# Shaping a minibinder against a Sphingomonas DUF6916 protein

An arginine in a loop just past one of the target's strands is the landmark of this site, with a second arginine beside it and acidic, polar and hydrophobic side chains on the neighbouring strands. The target is a DUF6916 family protein from Sphingomonas, possibly a single domain of it, and the binder is an 83-residue miniprotein.

Target sequence: MLTVEDFTPHVGTEFVVRADDFEDRLTLVEAVASRRAPPEGLRHAFSLIFDGIRDDAMITNMIEFDHPVMGAQMMTPSAIGHSPTGGFRYEVLFN

Starting binder: MIKVEEKEKGKYVIYLAYNDKSPQNPGVRVRIRNKDDNTSDTFNLLDMSAEELVEEVKEAVSDSPDAEELVEFFKEFLEELER

Predicted starting complex, target first:
Amino acid sequence: MLTVEDFTPHVGTEFVVRADDFEDRLTLVEAVASRRAPPEGLRHAFSLIFDGIRDDAMITNMIEFDHPVMGAQMMTPSAIGHSPTGGFRYEVLFN
Amino acid sequence: MIKVEEKEKGKYVIYLAYNDKSPQNPGVRVRIRNKDDNTSDTFNLLDMSAEELVEEVKEAVSDSPDAEELVEFFKEFLEELER
Repeated sequence: MLTVEDFTPHVGTEFVVRADDFEDRLTLVEAVASRRAPPEGLRHAFSLIFDGIRDDAMITNMIEFDHPVMGAQMMTPSAIGHSPTGGFRYEVLFN
Repeated sequence: MIKVEEKEKGKYVIYLAYNDKSPQNPGVRVRIRNKDDNTSDTFNLLDMSAEELVEEVKEAVSDSPDAEELVEFFKEFLEELER
């Protein structure tokens, strides 16, 4: 079970997302926990923020994120803004 | 269509997103980042009405003197989507 602490060491590093006809390079810029305490016995919710390079937003279901240390992680990115570097900013939620 | 907005006021940053093409999360998404305690919470229309979402945003920022301004920013975003 992944926690926010599994990701915090990798803030600043790049994940690659790929599908059949799509690829982007996403830099993990934030890994932050929910302010709300989790229900008893459940994981503390958290979110990841990634900055992408492509100027067209990724509109996708669950997709593979590849990282040299963490390996492959199946996650669902949602565009929530524009990256300072010209691409889109994405959020991944872990509930 | 994808529409995104953000506003920073005091300790909060509010991120607003509308995406009518997302297969998993169509509709309105709100992320509220609290810079003081380094936390965030995200709410969306999949599980609640627009009125309920406004109340969630009000509650989430209720400890701030900037709450009214942040809530009005969100309401304006919702109104723009209904034009």

All structures and effects on binding here are computed predictions, not measurements. Each trial makes one mutation in the parent, meaning the best binder so far.

## T42->I

What happens when an isoleucine replaces binder T42, which sits in strand 4, hydrogen-bonds to target E91 and packs against E91 and L93?

The variant scores far below the parent, with no reliable pose. Isoleucine keeps the branched shape but lacks the hydroxyl, so it probably crowds the target's E91 carboxylate without offering a hydrogen bond.

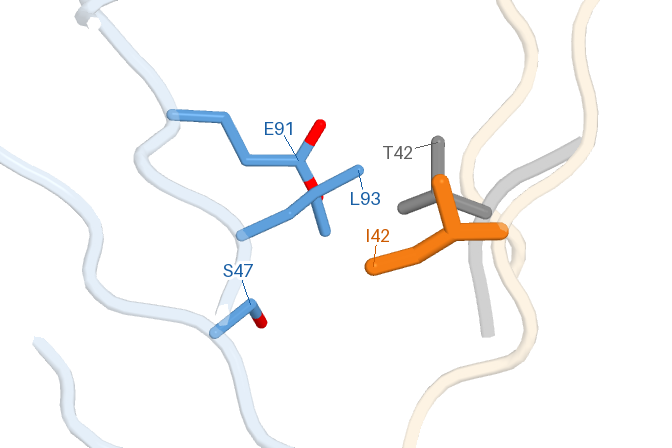
T42->I laid onto the parent's pose near target S47, E91 and L93, with the old side chain gray, the new one orange and target residues blue. Here and below, any dashes link polar atoms that lie close in one sampled model; only those that persist from model to model count as bonds in the text.

## E56->D

Binder E56, in helix 1, forms a salt bridge with target R36. How does a shorter acid fare?

The prediction hardly moves. D56 makes no lasting target contact, and binder F43 stops packing on R36 as well. These contacts with R36 appear to contribute little. The parent keeps E56.

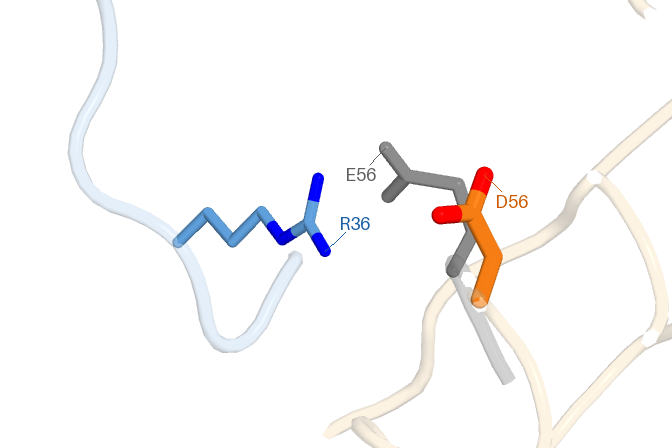
E56->D beside target R36.

## I2->K

Can lysine stand in for binder I2, a strand 1 residue that only grazes target A57?

The modelled interaction gets much weaker, and the binder has no convincing placement. So light a contact does not explain the loss. A charge here may disturb the binder's own packing or suit the nearby nonpolar target surface poorly.

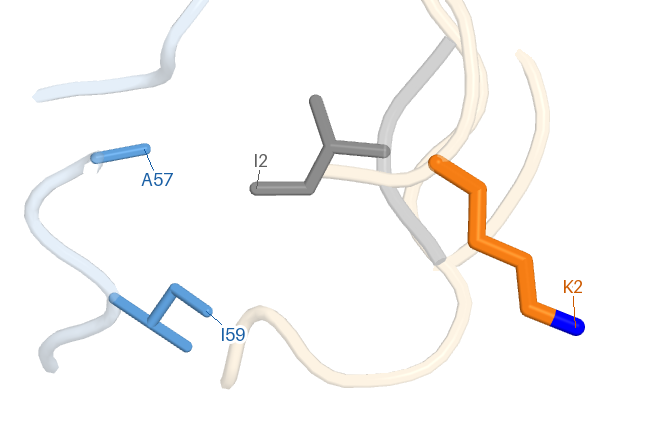
I2->K laid onto the parent's pose near target A57 and I59.

## R29->V

In strand 3, binder R29 packs on and hydrogen-bonds to target S78, and forms a salt bridge with E91. What does valine do in its place?

It comes out behind in the prediction. V29 merely brushes target I80. A short hydrocarbon side chain cannot replace arginine's reach or its polar bonds, which likely accounts for the drop.

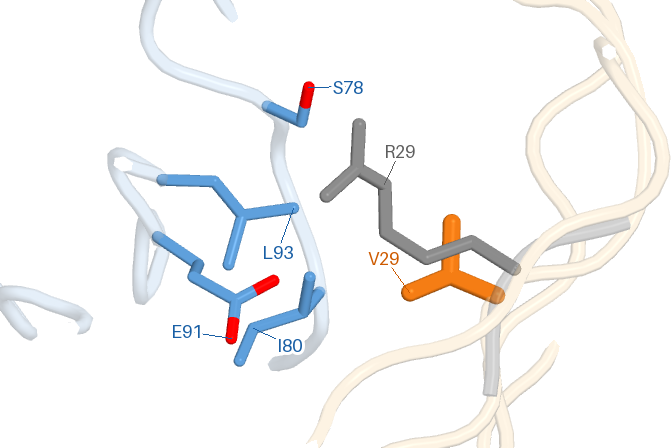
R29->V with target S78, I80, E91 and L93.

## S40->H

Binder S40, in strand 4, makes a backbone-to-backbone hydrogen bond with target A33 and also hydrogen-bonds to S47. What follows from putting histidine here?

This variant scores far below the parent, and its pose is uncertain. Paired backbones must lie close together, so the imidazole ring probably has too little room.

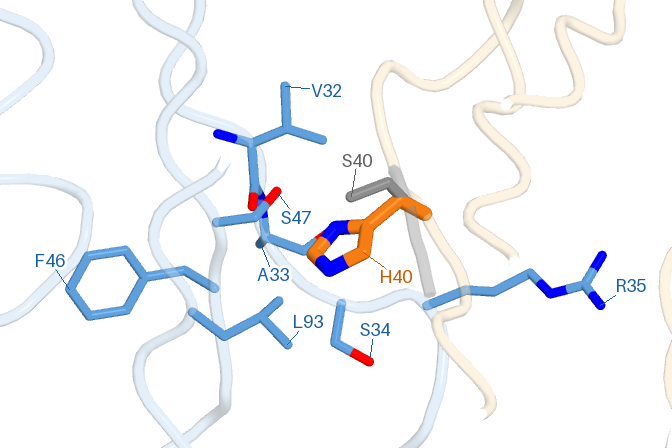
S40->H among target V32, A33, S34, R35, F46, S47 and L93.

## P23->D

Does it matter if binder P23, a loop residue resting on target T60 and N61, becomes aspartate?

The variant scores level with the parent and is not kept. D23 makes only glancing contact with target I59, T60 and N61, suggesting that the proline's packing adds little.

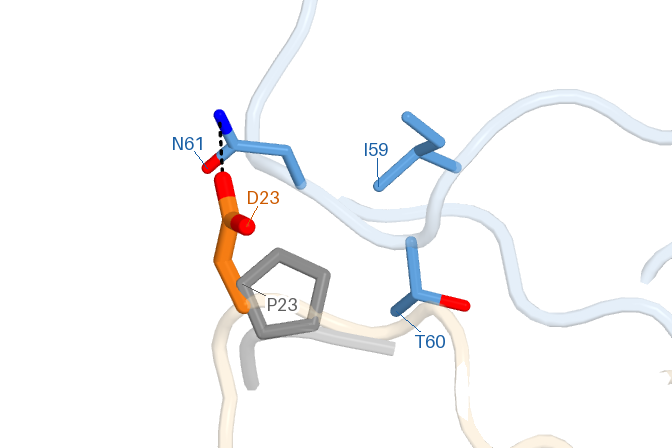
P23->D near target I59, T60 and N61.

## N34->D

Binder N34, in strand 3, barely reaches target R35. What is the effect of turning its amide into an acid?

The modelled interaction gets stronger. D34 packs against R35 and forms a salt bridge with it, while binder D63 gives up its own bridge to that arginine. The new carboxylate, nearly the same shape as the old amide, seems to be the better-placed partner. This design becomes the parent.

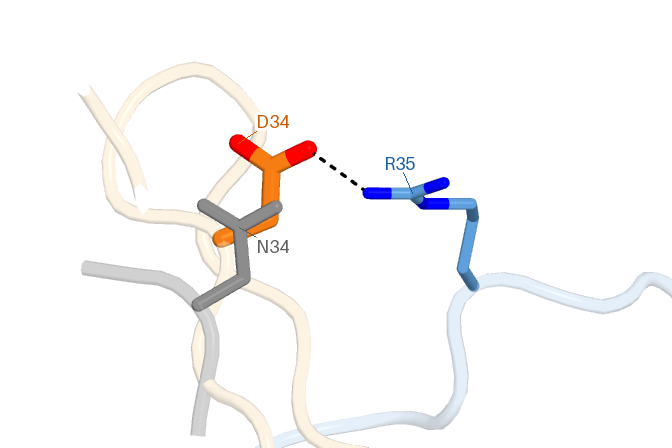
N34->D beside target R35.

## R33->A

Binder R33, also in strand 3, lies against target E30 and V32 and forms a salt bridge with E30. What if it is cut back to alanine?

The variant scores below the parent. Binder A33 has no steady contact with the target. Binder D41 picks up packing on target R36, but this apparently cannot offset the lost charge pair and the lost cover over V32.

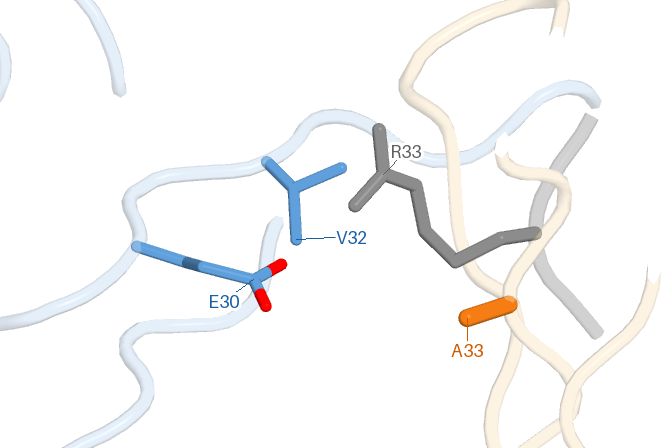
R33->A with target E30 and V32.

## D41->E

How does an extra methylene affect binder D41, which from strand 4 packs on target S34 and hydrogen-bonds to both S34 and the R35 backbone?

Neither design comes out ahead in the prediction. E41 instead packs on target R35 and R36 and forms a salt bridge with R36. Binder R31 adds contacts with target S47 and E91, and binder S40 a backbone bond to R35. This looks like an even exchange, and D41 stays.

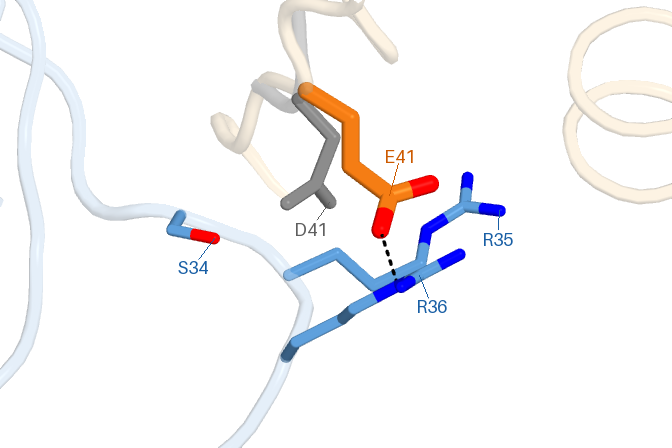
D41->E near target S34, R35 and R36.

## R31->E

In the parent, binder R31 extends from strand 3 to form a salt bridge with target E30 and pack on I49. What does reversing its charge do?

The variant falls far behind in the prediction, with no dependable pose. The glutamate would sit near target E30 and E91, so repulsion probably takes the place of attraction.

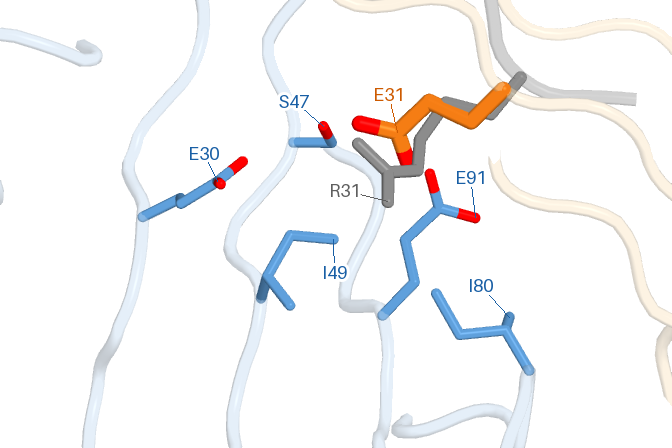
R31->E with target E30, S47, I49, I80 and E91.

## Q24->L

Binder Q24 sits in a loop and just skims target N61 and T76. Does leucine make a difference?

The modelled interaction is essentially unchanged. L24 does pack on both residues, but added hydrophobic contact with this polar patch seems to be worth little. The mutation is not carried forward.

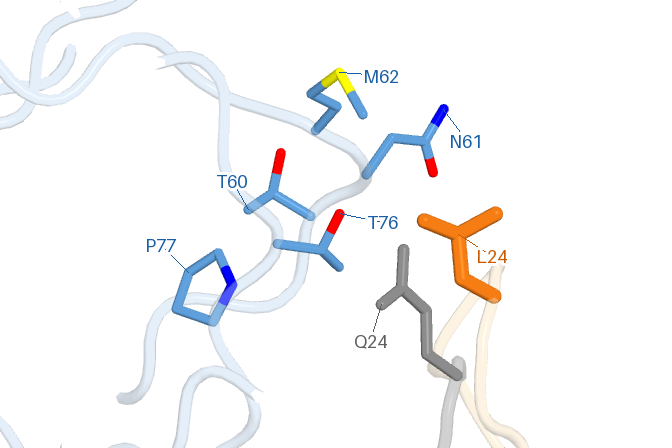
Q24->L near target T60, N61, M62, T76 and P77.

## R31->L

What about an uncharged leucine in place of binder R31, the partner of target E30 and I49?

It scores far below the parent. L31 packs on target E91 with no charge to offer it, and the E30 bridge is gone. Elsewhere, binder A17, R33 and D41 lose contacts with target I80, V32 and S34, respectively, while binder Y15 and S40 gain hydrogen bonds to target R89 and R35. Leucine brings no repulsion, so the two variants together suggest that arginine's positive charge and reach matter in themselves.

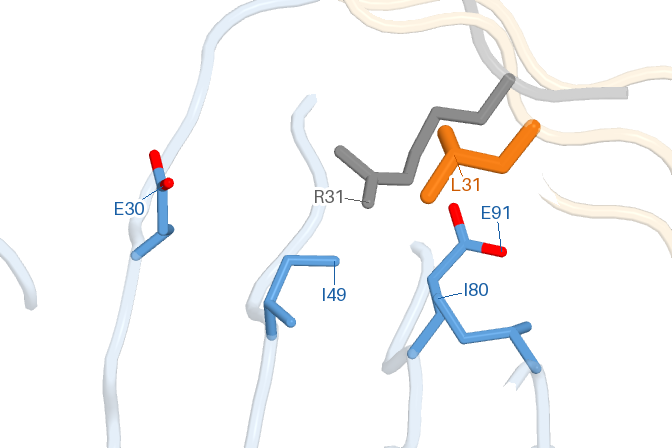
R31->L with target E30, I49, I80 and E91.

## R33->H

Can histidine take over from binder R33, which covers target V32 and pairs with E30?

The modelled interaction gets weaker. H33 hardly touches either residue. Binder S40 gains hydrogen bonds and D63 recovers its bridge to target R35, while binder A17 and D41 lose packing. Histidine is shorter than arginine and mostly neutral, so, as with alanine, the likely problem is the missing reach to E30.

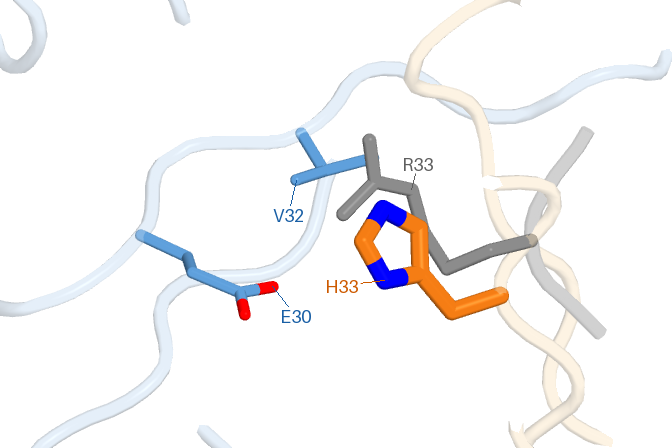
R33->H with target E30 and V32.

## S40->A

In the current parent, binder S40 engages the target through its backbone bond to A33. What happens if its hydroxyl is removed?

The variant comes out ahead in the prediction. A40 keeps the backbone bond, and binder R31 gains a hydrogen bond to target S47. A methyl group plausibly fits this tight spot better and leaves S47 free for the arginine. The new parent carries A40 along with D34.

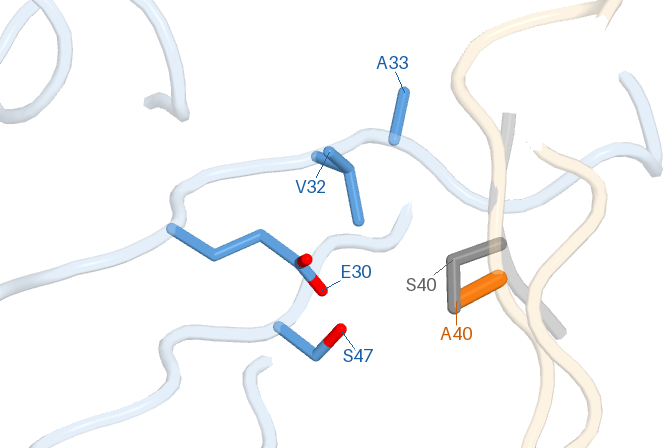
S40->A near target E30, V32, A33 and S47.

## V4->F

Binder V4, in strand 1, packs on target I80, G81 and H82. How does phenylalanine compare?

It scores above the parent. F4 keeps those contacts and extends to target A79 and F88. Nearby, binder I2 moves from target I59 to M58, and binder K21 and P23 lose their packing on target I59 and T60. Glycine has no side chain, so G81 probably leaves a shallow hollow that the ring fills better than valine does. F4 joins the parent.

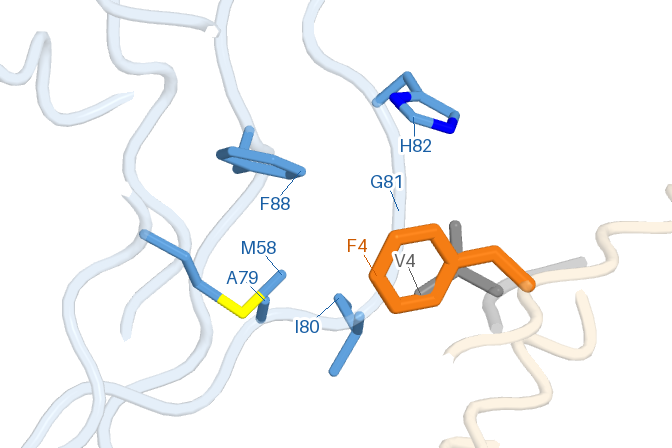
V4->F with target M58, A79, I80, G81, H82 and F88.

## S22->A

What changes when binder S22, a loop residue in faint contact with target T60, becomes alanine?

The two designs score about the same. A22 only brushes target I59, so neither side chain appears to do much at the interface. The parent retains S22.

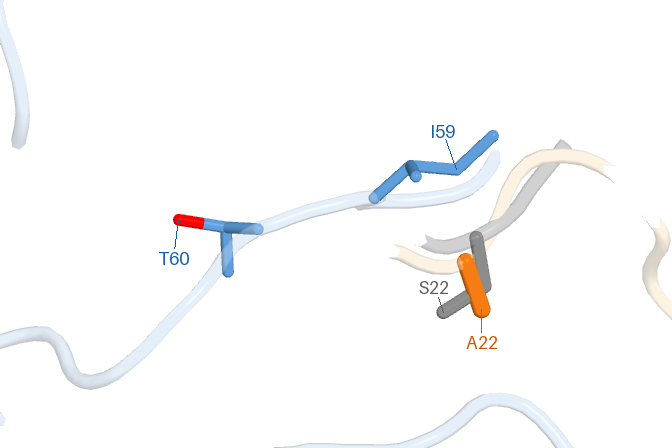
S22->A near target I59 and T60.

## A40->L

Binder A40 holds the backbone bond to target A33. What does the larger leucine do at this position?

The modelled interaction gets far weaker, and no trustworthy pose emerges. Serine and alanine are accommodated here while histidine and leucine are not, which points to size as the limit, whatever the polarity.

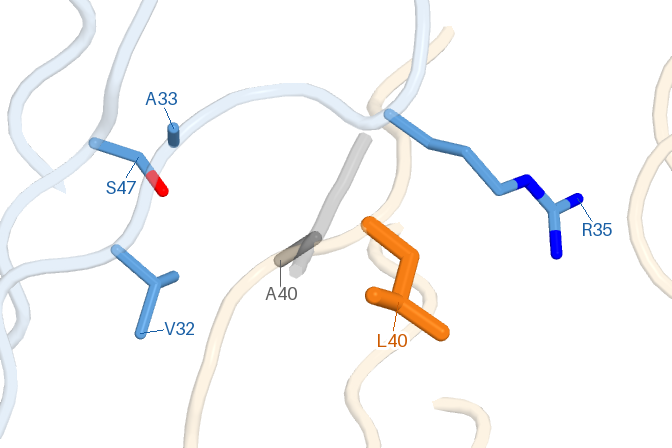
A40->L laid onto the parent's pose near target V32, A33, R35 and S47.

## The resulting design

The best design carries N34->D, S40->A and V4->F. It scores far above the starting binder, and its interface is predicted with confidence.

Final binder: MIKFEEKEKGKYVIYLAYNDKSPQNPGVRVRIRDKDDNTADTFNLLDMSAEELVEEVKEAVSDSPDAEELVEFFKEFLEELER

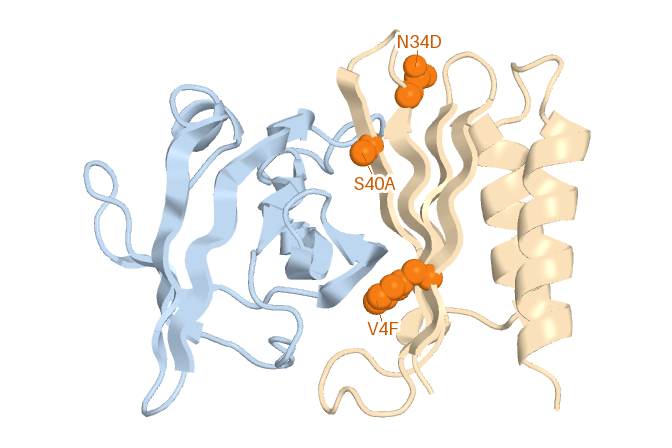
The whole final complex, with the target pale blue, the binder pale orange and the side chains that differ from the start as orange spheres.

## What this target wants from a binder

The predictions favor a binder whose strand 4 lies close against the target, with a backbone bond to target A33. Binder position 40 needs a very small side chain, alanine being the best tried. At binder position 42, threonine suits target E91 and L93 because it can both hydrogen-bond and pack.

They also favor matched charges. Arginines at binder positions 29, 31 and 33 reach target E30 and E91, and R31 is the most sensitive to the replacements tried. An aspartate at binder position 34 pairs with target R35, and either acid serves at binder position 41. On strand 1, phenylalanine at binder position 4 covers the target patch from A79 to H82 and F88, and position 2 does much better with isoleucine than with lysine.

The changes tried at binder positions 22 to 24 and 56 make little predicted difference. The things to avoid are bulk at binder position 40, a purely hydrophobic side chain at 42, a charge at 2, and short, neutral or acidic replacements for the arginines that face the target's glutamates.